A nanobody on an LprI-like domain: what each substitution does at the interface

The target is a lysozyme inhibitor LprI-like N-terminal domain-containing protein from a Candidatus Rokubacteria bacterium, and the sequence used may be only one domain of it. The binder is a nanobody, a single antibody domain that reaches its target through three loops, CDR1, CDR2 and CDR3. Nobody has measured binding here; both the structures and the effects described are computed by a structure prediction model. Residues are numbered sequentially along each chain, so the nanobody numbers may differ from standard antibody schemes.

Target sequence: MTFMWMVGFAMFPAVVSAADVCKDSKTTPDMNQCLSDQITLAEKELAKYLEESRRRVANDSRTLAEFEKAQKARVAFRDAHCGTIYQYWAQGSVRGAIAGSCFLRLTRRRTHDLLDADLTYVDTTPPILPEPKLSENDK

Starting nanobody sequence: QVQLQESGGGLVQPGGSLRLSCAASGTDGPLLIAGWYRQAPGKERELVASIGFETIIKYAESVEGRFTISRDNVKNTLYLQMNSLKPEDTAMYYCRDEFFESWGQGTQVTVSS

Backbone model:
Amino acid sequence: MTFMWMVGFAMFPAVVSAADVCKDSKTTPDMNQCLSDQITLAEKELAKYLEESRRRVANDSRTLAEFEKAQKARVAFRDAHCGTIYQYWAQGSVRGAIAGSCFLRLTRRRTHDLLDADLTYVDTTPPILPEPKLSENDK
Amino acid sequence: QVQLQESGGGLVQPGGSLRLSCAASGTDGPLLIAGWYRQAPGKERELVASIGFETIIKYAESVEGRFTISRDNVKNTLYLQMNSLKPEDTAMYYCRDEFFESWGQGTQVTVSS
């Protein structure tokens, strides 16, 4: 009986990214609504991993300060990068969807990077939180 | 669709202050890219201030230093604090969600002695 594997297998979240879920949207408003929903979910997921990362270093004020500095830099980069994309498409009706996809991708990438760098034990202890799946659109 | 409702406009003397609010409903997500526009009689609607994602803030040159855009993601509300108001600030002010390309109905600001 591999109940841990079946639970960890969690057939539920399907390995499909939010961008893949939105690929079948038929209109720009439908795409934008789908992306808004997926961004909300991705930000909630990121918040969980950020809180756990903070908890792991809570007793080390210098490490916590550097962690918060890195988080601020990540937010500034995401905003600038996705803002550039929004500006490039300023005349297009899909600029919200393109910039939103950028925002979603970078938010999910940050969650994955937190798990890979900050929440993964080097001693082969299983991660505290499951590793988020990345699609080709998220890489 | 997101629905936007502006409030806080009114009549004020030159040099006075007003705070505009724009409440968003119809979505649980944050206002990713949003802004305030204004339209004076006989003129085209113009951007006054915008806020992009969390950190990107831009102002029209005519209002920089006097107006402040901000947002409260818990209340899903966009704000425009307008200080040192001038007669040329008289206009209908509109909130826009740039991501959904939705407009509010507008709120009138009149600066007159």

The site lies on target helices and mixes several characters. N32, Q33, S36 and T40 offer polar groups, with L35 and I39 among them. E43, R78 and D79 bring charge. C82, Y86, A99 and F103 give a greasier, partly aromatic surface, and G83, G96 and G100 leave room close to the backbone. In the starting model, CDR1 of the binder lies near S36, I39 and Y86. In CDR2, F53 rests against D79, C82 and F103, while E54 forms a salt bridge with R78. In CDR3, F99 and F100 cover N32 and Q33, and E98 pairs with R95. Each variant below is compared with the parent, meaning the best design so far, which at first is the starting nanobody.

Can I order G29S/I56V without worrying about losing binding?

No, binding is predicted to drop. In the parent, G29 in CDR1 makes only slight contact with target S36 and T40, and I56 in CDR2 rests on D79. In the variant, the model places neither S29 nor V56 with confidence, so there are no new contacts to compare and the cause stays open. The starting nanobody remains the parent.

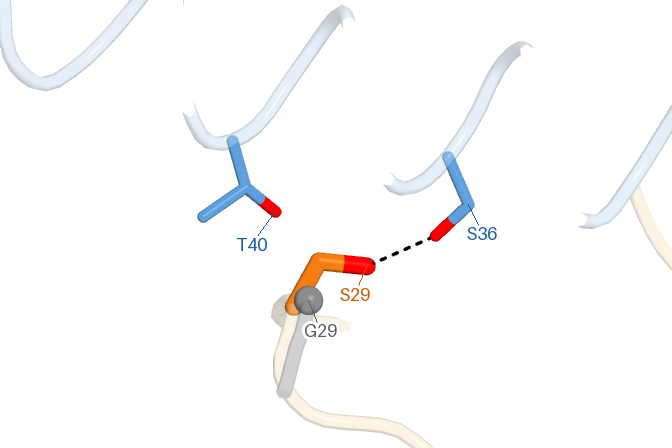
Close-up of G29S, with the old side chain in gray, the new one in orange and target residues S36 and T40 in blue. These views use one predicted model apiece and draw its polar contacts as dashes; the text counts only contacts that most of the models share.

Assuming the I33V/F53W variant were built, would it beat the parent at binding the target?

Probably not; it is predicted to fall far short. I33 in CDR1 sits against target Y86, and F53 in CDR2 against D79, C82 and F103. Neither V33 nor W53 gets a reliable position in the model. Tryptophan is bulkier than phenylalanine and may not fit the same space, but the two substitutions arrive together, so the loss can't be assigned to either. The parent is unchanged.

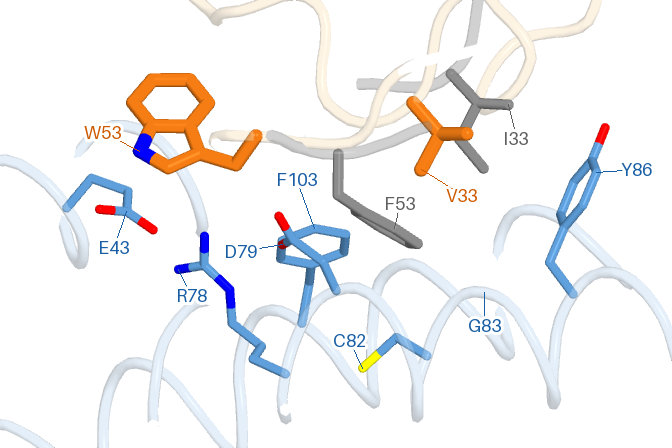
Close-up of F53W and I33V, with target residues including D79, C82, Y86 and F103.

Classify the effect of G52I on interface affinity: enhancing, neutral, or detrimental?

Enhancing, and by a large margin in the prediction. G52 in CDR2 has no side chain and only grazes target D79. I52 reaches D79, G83, Y86 and Q87, though each contact is light. A likely reason is that isoleucine adds greasy surface beside Y86 where glycine offers none, but such light contacts don't fully account for so large an effect. G52I is carried forward, and the parent now has I52.

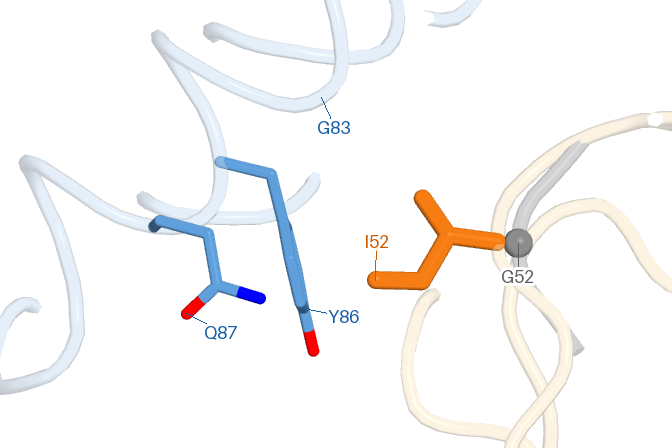
Close-up of G52I, with target residues G83, Y86 and Q87.

Does F53S bring about stronger binding than the parent's?

No, binding is predicted to weaken greatly. F53 lies against target D79, C82, A99 and F103. S53 gains hydrogen bonds to R78 and D79 and still touches D79 and F103, but loses C82 and A99. Nearby, T55 no longer packs against D79, while I52 gains G83 and I56 gains A80. Serine is small and polar, so its hydrogen bonds probably don't repay the lost aromatic surface. F53 stays in the parent.

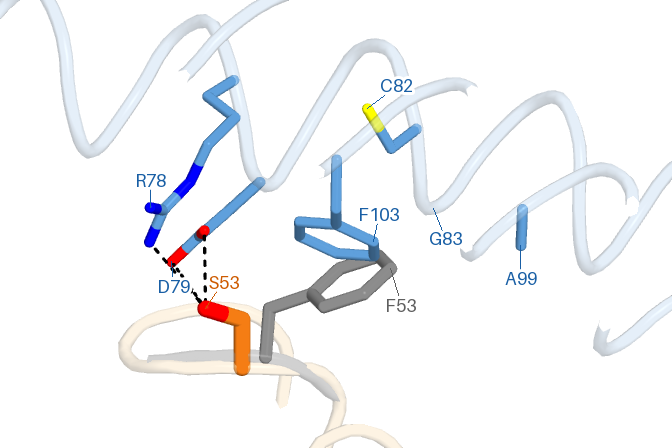
Close-up of F53S, with target residues including R78, D79, C82, A99 and F103.

Rate P30H: helps, hurts, or neutral?

Neutral, by prediction. P30 in CDR1 brushes target E43, and H30 brushes both T40 and E43. Binder residue L32 loses its packing against F103 in this model, yet the overall result is about even. Position 30 seems to sit at the margin of the interface, where a change of side chain matters little. The parent keeps P30.

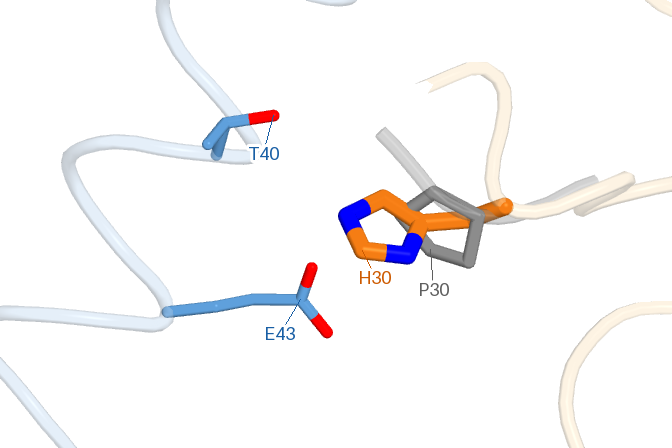
Close-up of P30H, with target residues T40 and E43.

Would the E101D variant hurt the binder's grip on the target?

No, binding is expected to hold steady. E101 in CDR3 makes slight contact with target S93, and the shorter D101 makes no lasting contact at all. The negative charge is kept and there was little contact to lose, which fits an even result. The substitution is not carried forward.

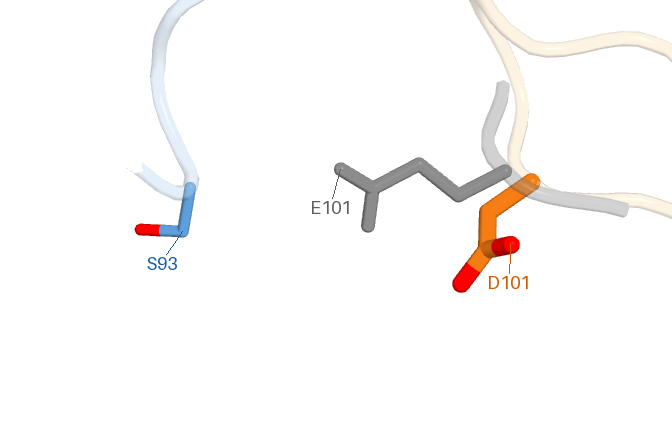
Close-up of E101D, with target residue S93.

Can I order F53Y without worrying about losing binding?

No, binding is predicted to drop sharply. Y53 still packs against target D79, C82 and F103, and its side chain makes a hydrogen bond to the backbone of A99, where F53 had packed. On contacts alone the two look similar, so the size of the loss is not really explained. One possibility is that tyrosine's added hydroxyl is costly to bury in a mostly greasy spot. The parent keeps F53.

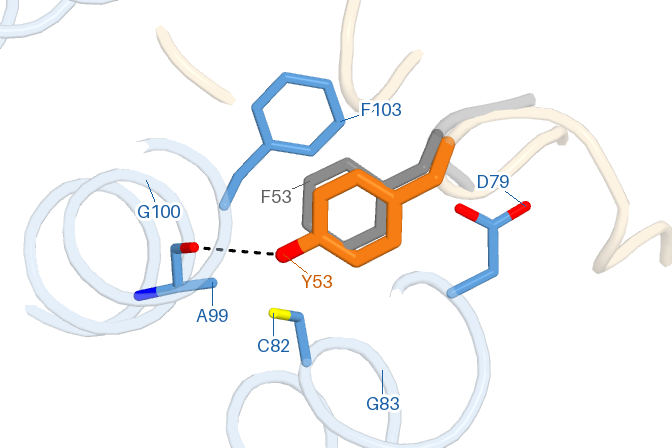
Close-up of F53Y, with target residues including D79, C82, A99 and F103.

Assuming the I56L variant were built, would it beat the parent at binding the target?

Probably not; the two are predicted to be even. I56 packs against target D79, and L56 packs against D79 and A80, while the neighboring I52 picks up Q87. Leucine and isoleucine are equally greasy and the same size, which suits an even result. I56 stays in place.

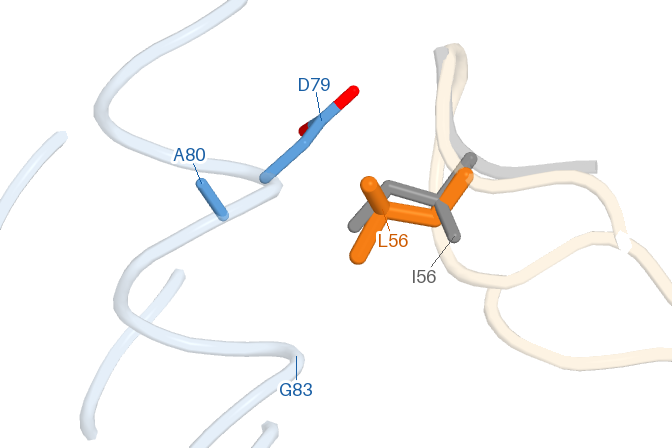
Close-up of I56L, with target residues D79, A80 and G83.

Classify the effect of G29S/I56V on interface affinity: enhancing, neutral, or detrimental?

Enhancing, according to the prediction. This pair was tried before, but the parent now has I52. Here S29 is placed with confidence: its backbone hydrogen-bonds to target S36 and it makes another hydrogen bond to T40, where G29 had only grazed both. V56 keeps the contact with D79. T27 gains a hydrogen bond to Q33, while L32 loses F103 and E54 comes near the like-charged E43. The new polar contacts probably help, but the pair isn't separated, so neither substitution earns the credit alone. Both are carried forward, and the parent now has S29, I52 and V56.

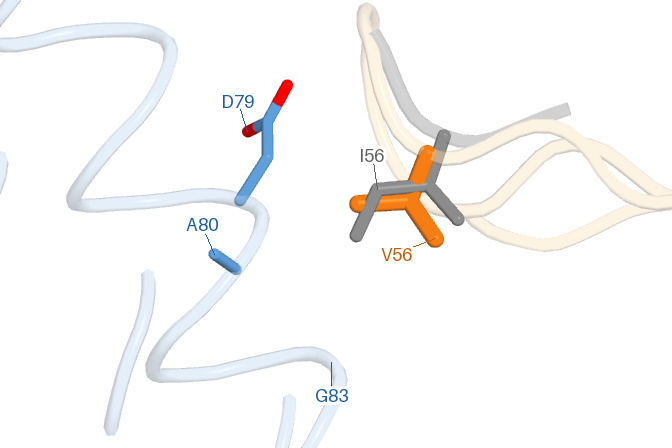
Close-up of I56V, from the G29S/I56V pair, with target residues D79, A80 and G83.

Does I52L/F100L bring about stronger binding than the parent's?

No, binding is predicted to weaken. L52 packs against target Y86 but gives up the light contacts I52 had with D79, G83 and Q87. In CDR3, F100 covers N32, Q33 and S36, and L100 keeps only the first two. T27 loses its hydrogen bonds to Q33 and S36, although S29 gains one to S36 and F99 gains packing on G100. The smaller, non-aromatic L100 may cover less surface, but the two substitutions can't be told apart. The parent stands.

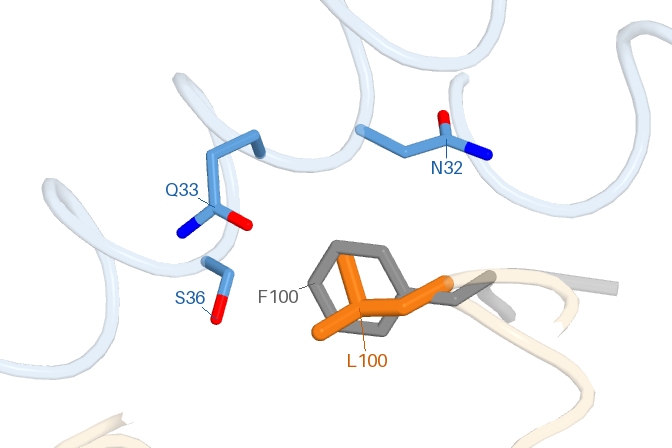
Close-up of F100L, from the I52L/F100L pair, with target residues N32, Q33 and S36.

Rate F53I: helps, hurts, or neutral?

Hurts, and badly, by prediction. F53 packs against target D79, C82, A99 and F103, whereas the model can't settle on a position for I53, so its contacts can't be compared. Isoleucine is greasy but has no aromatic ring, which suggests that greasiness alone is not enough here. F53 remains.

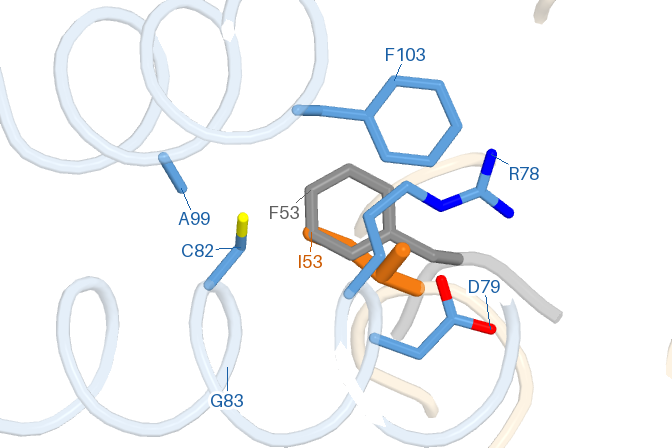
Close-up of F53I, with target residues including D79, C82, A99 and F103.

Would the T27S/F100L variant hurt the binder's grip on the target?

Yes, it is predicted to weaken binding. T27 in CDR1 hydrogen-bonds to target Q33 and S36, while S27 only skims them. L100 packs against Q33 alone, without the N32 and S36 contacts of F100. F99 gains L35 and G100, apparently too little to compensate. Lost hydrogen bonds and lost aromatic surface could each contribute, and the pair leaves their shares unknown. Neither substitution is kept.

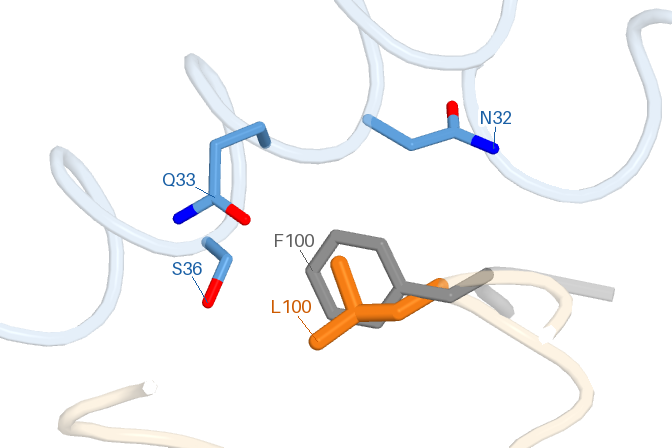
Close-up of F100L, from the T27S/F100L pair, with target residues N32, Q33 and S36.

Can I order V56I/K58H without worrying about losing binding?

No, binding is predicted to drop. I56 packs against target D79 just as V56 does. K58, also in CDR2, has no lasting contact, and H58 touches Q87 lightly. S29 even gains a hydrogen bond to S36. Nothing in these contacts explains the loss, and the pair hides which substitution matters. V56 and K58 stay.

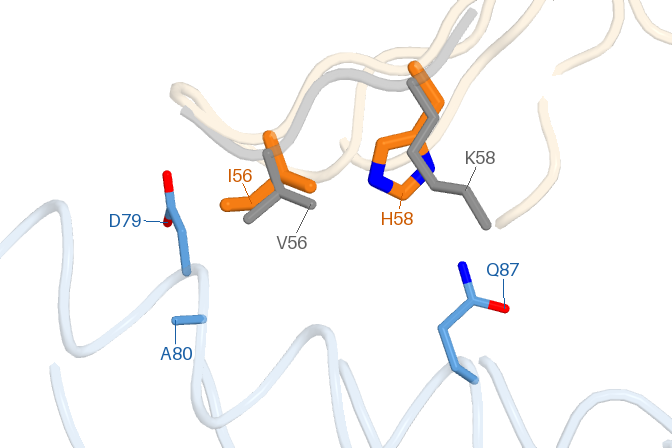
Close-up of V56I and K58H, with target residues D79, A80 and Q87.

Assuming the F53Y/K58R variant were built, would it beat the parent at binding the target?

Probably not; it is predicted to fall far short. Y53 again packs against target D79, C82 and F103 and hydrogen-bonds through its side chain to the backbone of A99. R58 makes no lasting contact, as with K58, and V56 gains A80. F53Y alone had a similarly large effect on an earlier parent, so it is the likelier source, though K58R isn't tested by itself. The parent is kept.

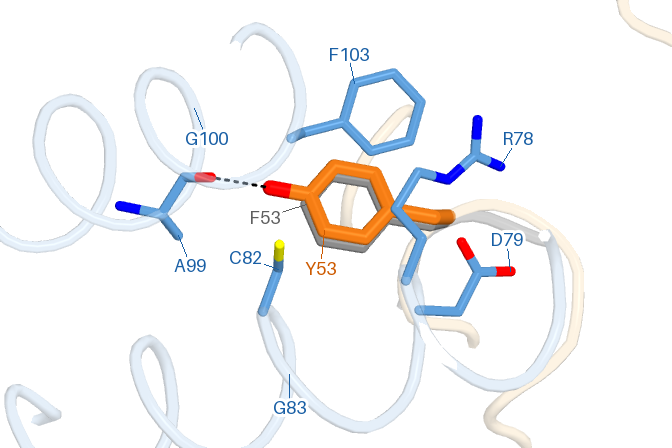
Close-up of F53Y, from the F53Y/K58R pair, with target residues including D79, C82, A99 and F103.

Classify the effect of S29G/E98V on interface affinity: enhancing, neutral, or detrimental?

Detrimental, strongly so in the prediction. G29 returns to slight contact with target S36 and T40, without the hydrogen bonds of S29, and T27 loses its own to Q33 and S36. In CDR3, E98 only grazes Y86 in this parent, while V98 packs against it, as I52 now does too. The lost polar contacts probably outweigh the greasy gains, but the two substitutions are not separated. The parent keeps S29 and E98.

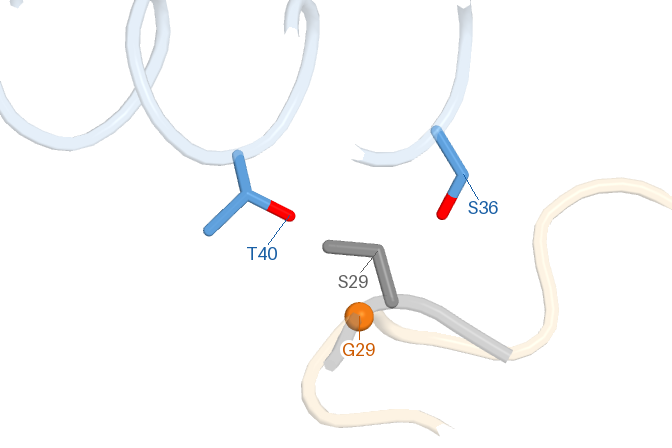
Close-up of S29G, from the S29G/E98V pair, with target residues S36 and T40.

The best design overall is therefore the starting nanobody with G29S, G52I and I56V, predicted to bind far better than the start.

Final nanobody sequence: QVQLQESGGGLVQPGGSLRLSCAASGTDSPLLIAGWYRQAPGKERELVASIIFETVIKYAESVEGRFTISRDNVKNTLYLQMNSLKPEDTAMYYCRDEFFESWGQGTQVTVSS

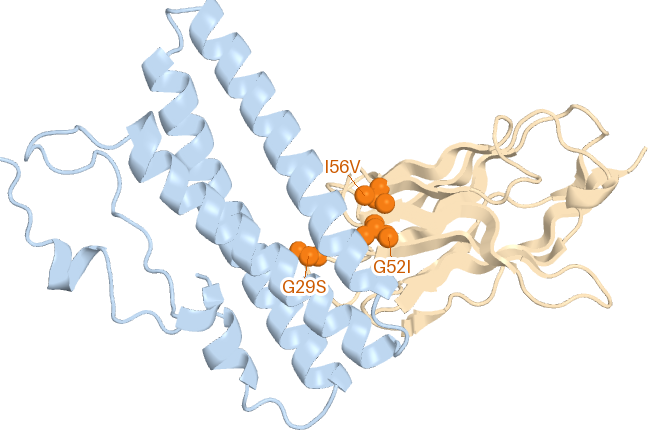
The whole final complex, with the target in pale blue, the binder in pale orange and the side chains that differ from the start as orange spheres.

What does this target want from a binder? The predictions favor phenylalanine at position 53, set against target D79, C82, A99 and F103. Serine, tyrosine and isoleucine each fare far worse there alone, and tryptophan does so alongside I33V. The spot seems to need an aromatic ring without extra bulk or a polar group.

At position 52, a greasy isoleucine near Y86 is strongly favored over glycine. Leucine there is seen only in a weaker pair. At positions 29 and 56, serine with valine is favored once I52 is present, but not when G52 is. This is a reminder that a substitution's value depends on its surroundings. Leucine in place of isoleucine at 56 changes little in the earlier parent.

Facing Q33 and S36, a hydrogen-bonding threonine at 27 and a broad aromatic at 100 look worth keeping, though T27S and F100L are seen only in pairs. F99 against N32 and G96, E54 with its salt bridge to R78, and T55 hydrogen-bonded to D79 also belong to the final modelled interface, but none of them is varied, so their importance is an inference.

Positions 30 and 101 are the tolerant ones, at least for P30H and E101D. What to avoid, on these predictions, is altering F53, removing the side chain at 52, or trading the polar contacts near S36 and T40 for greasy ones elsewhere, with the last point resting on a paired variant.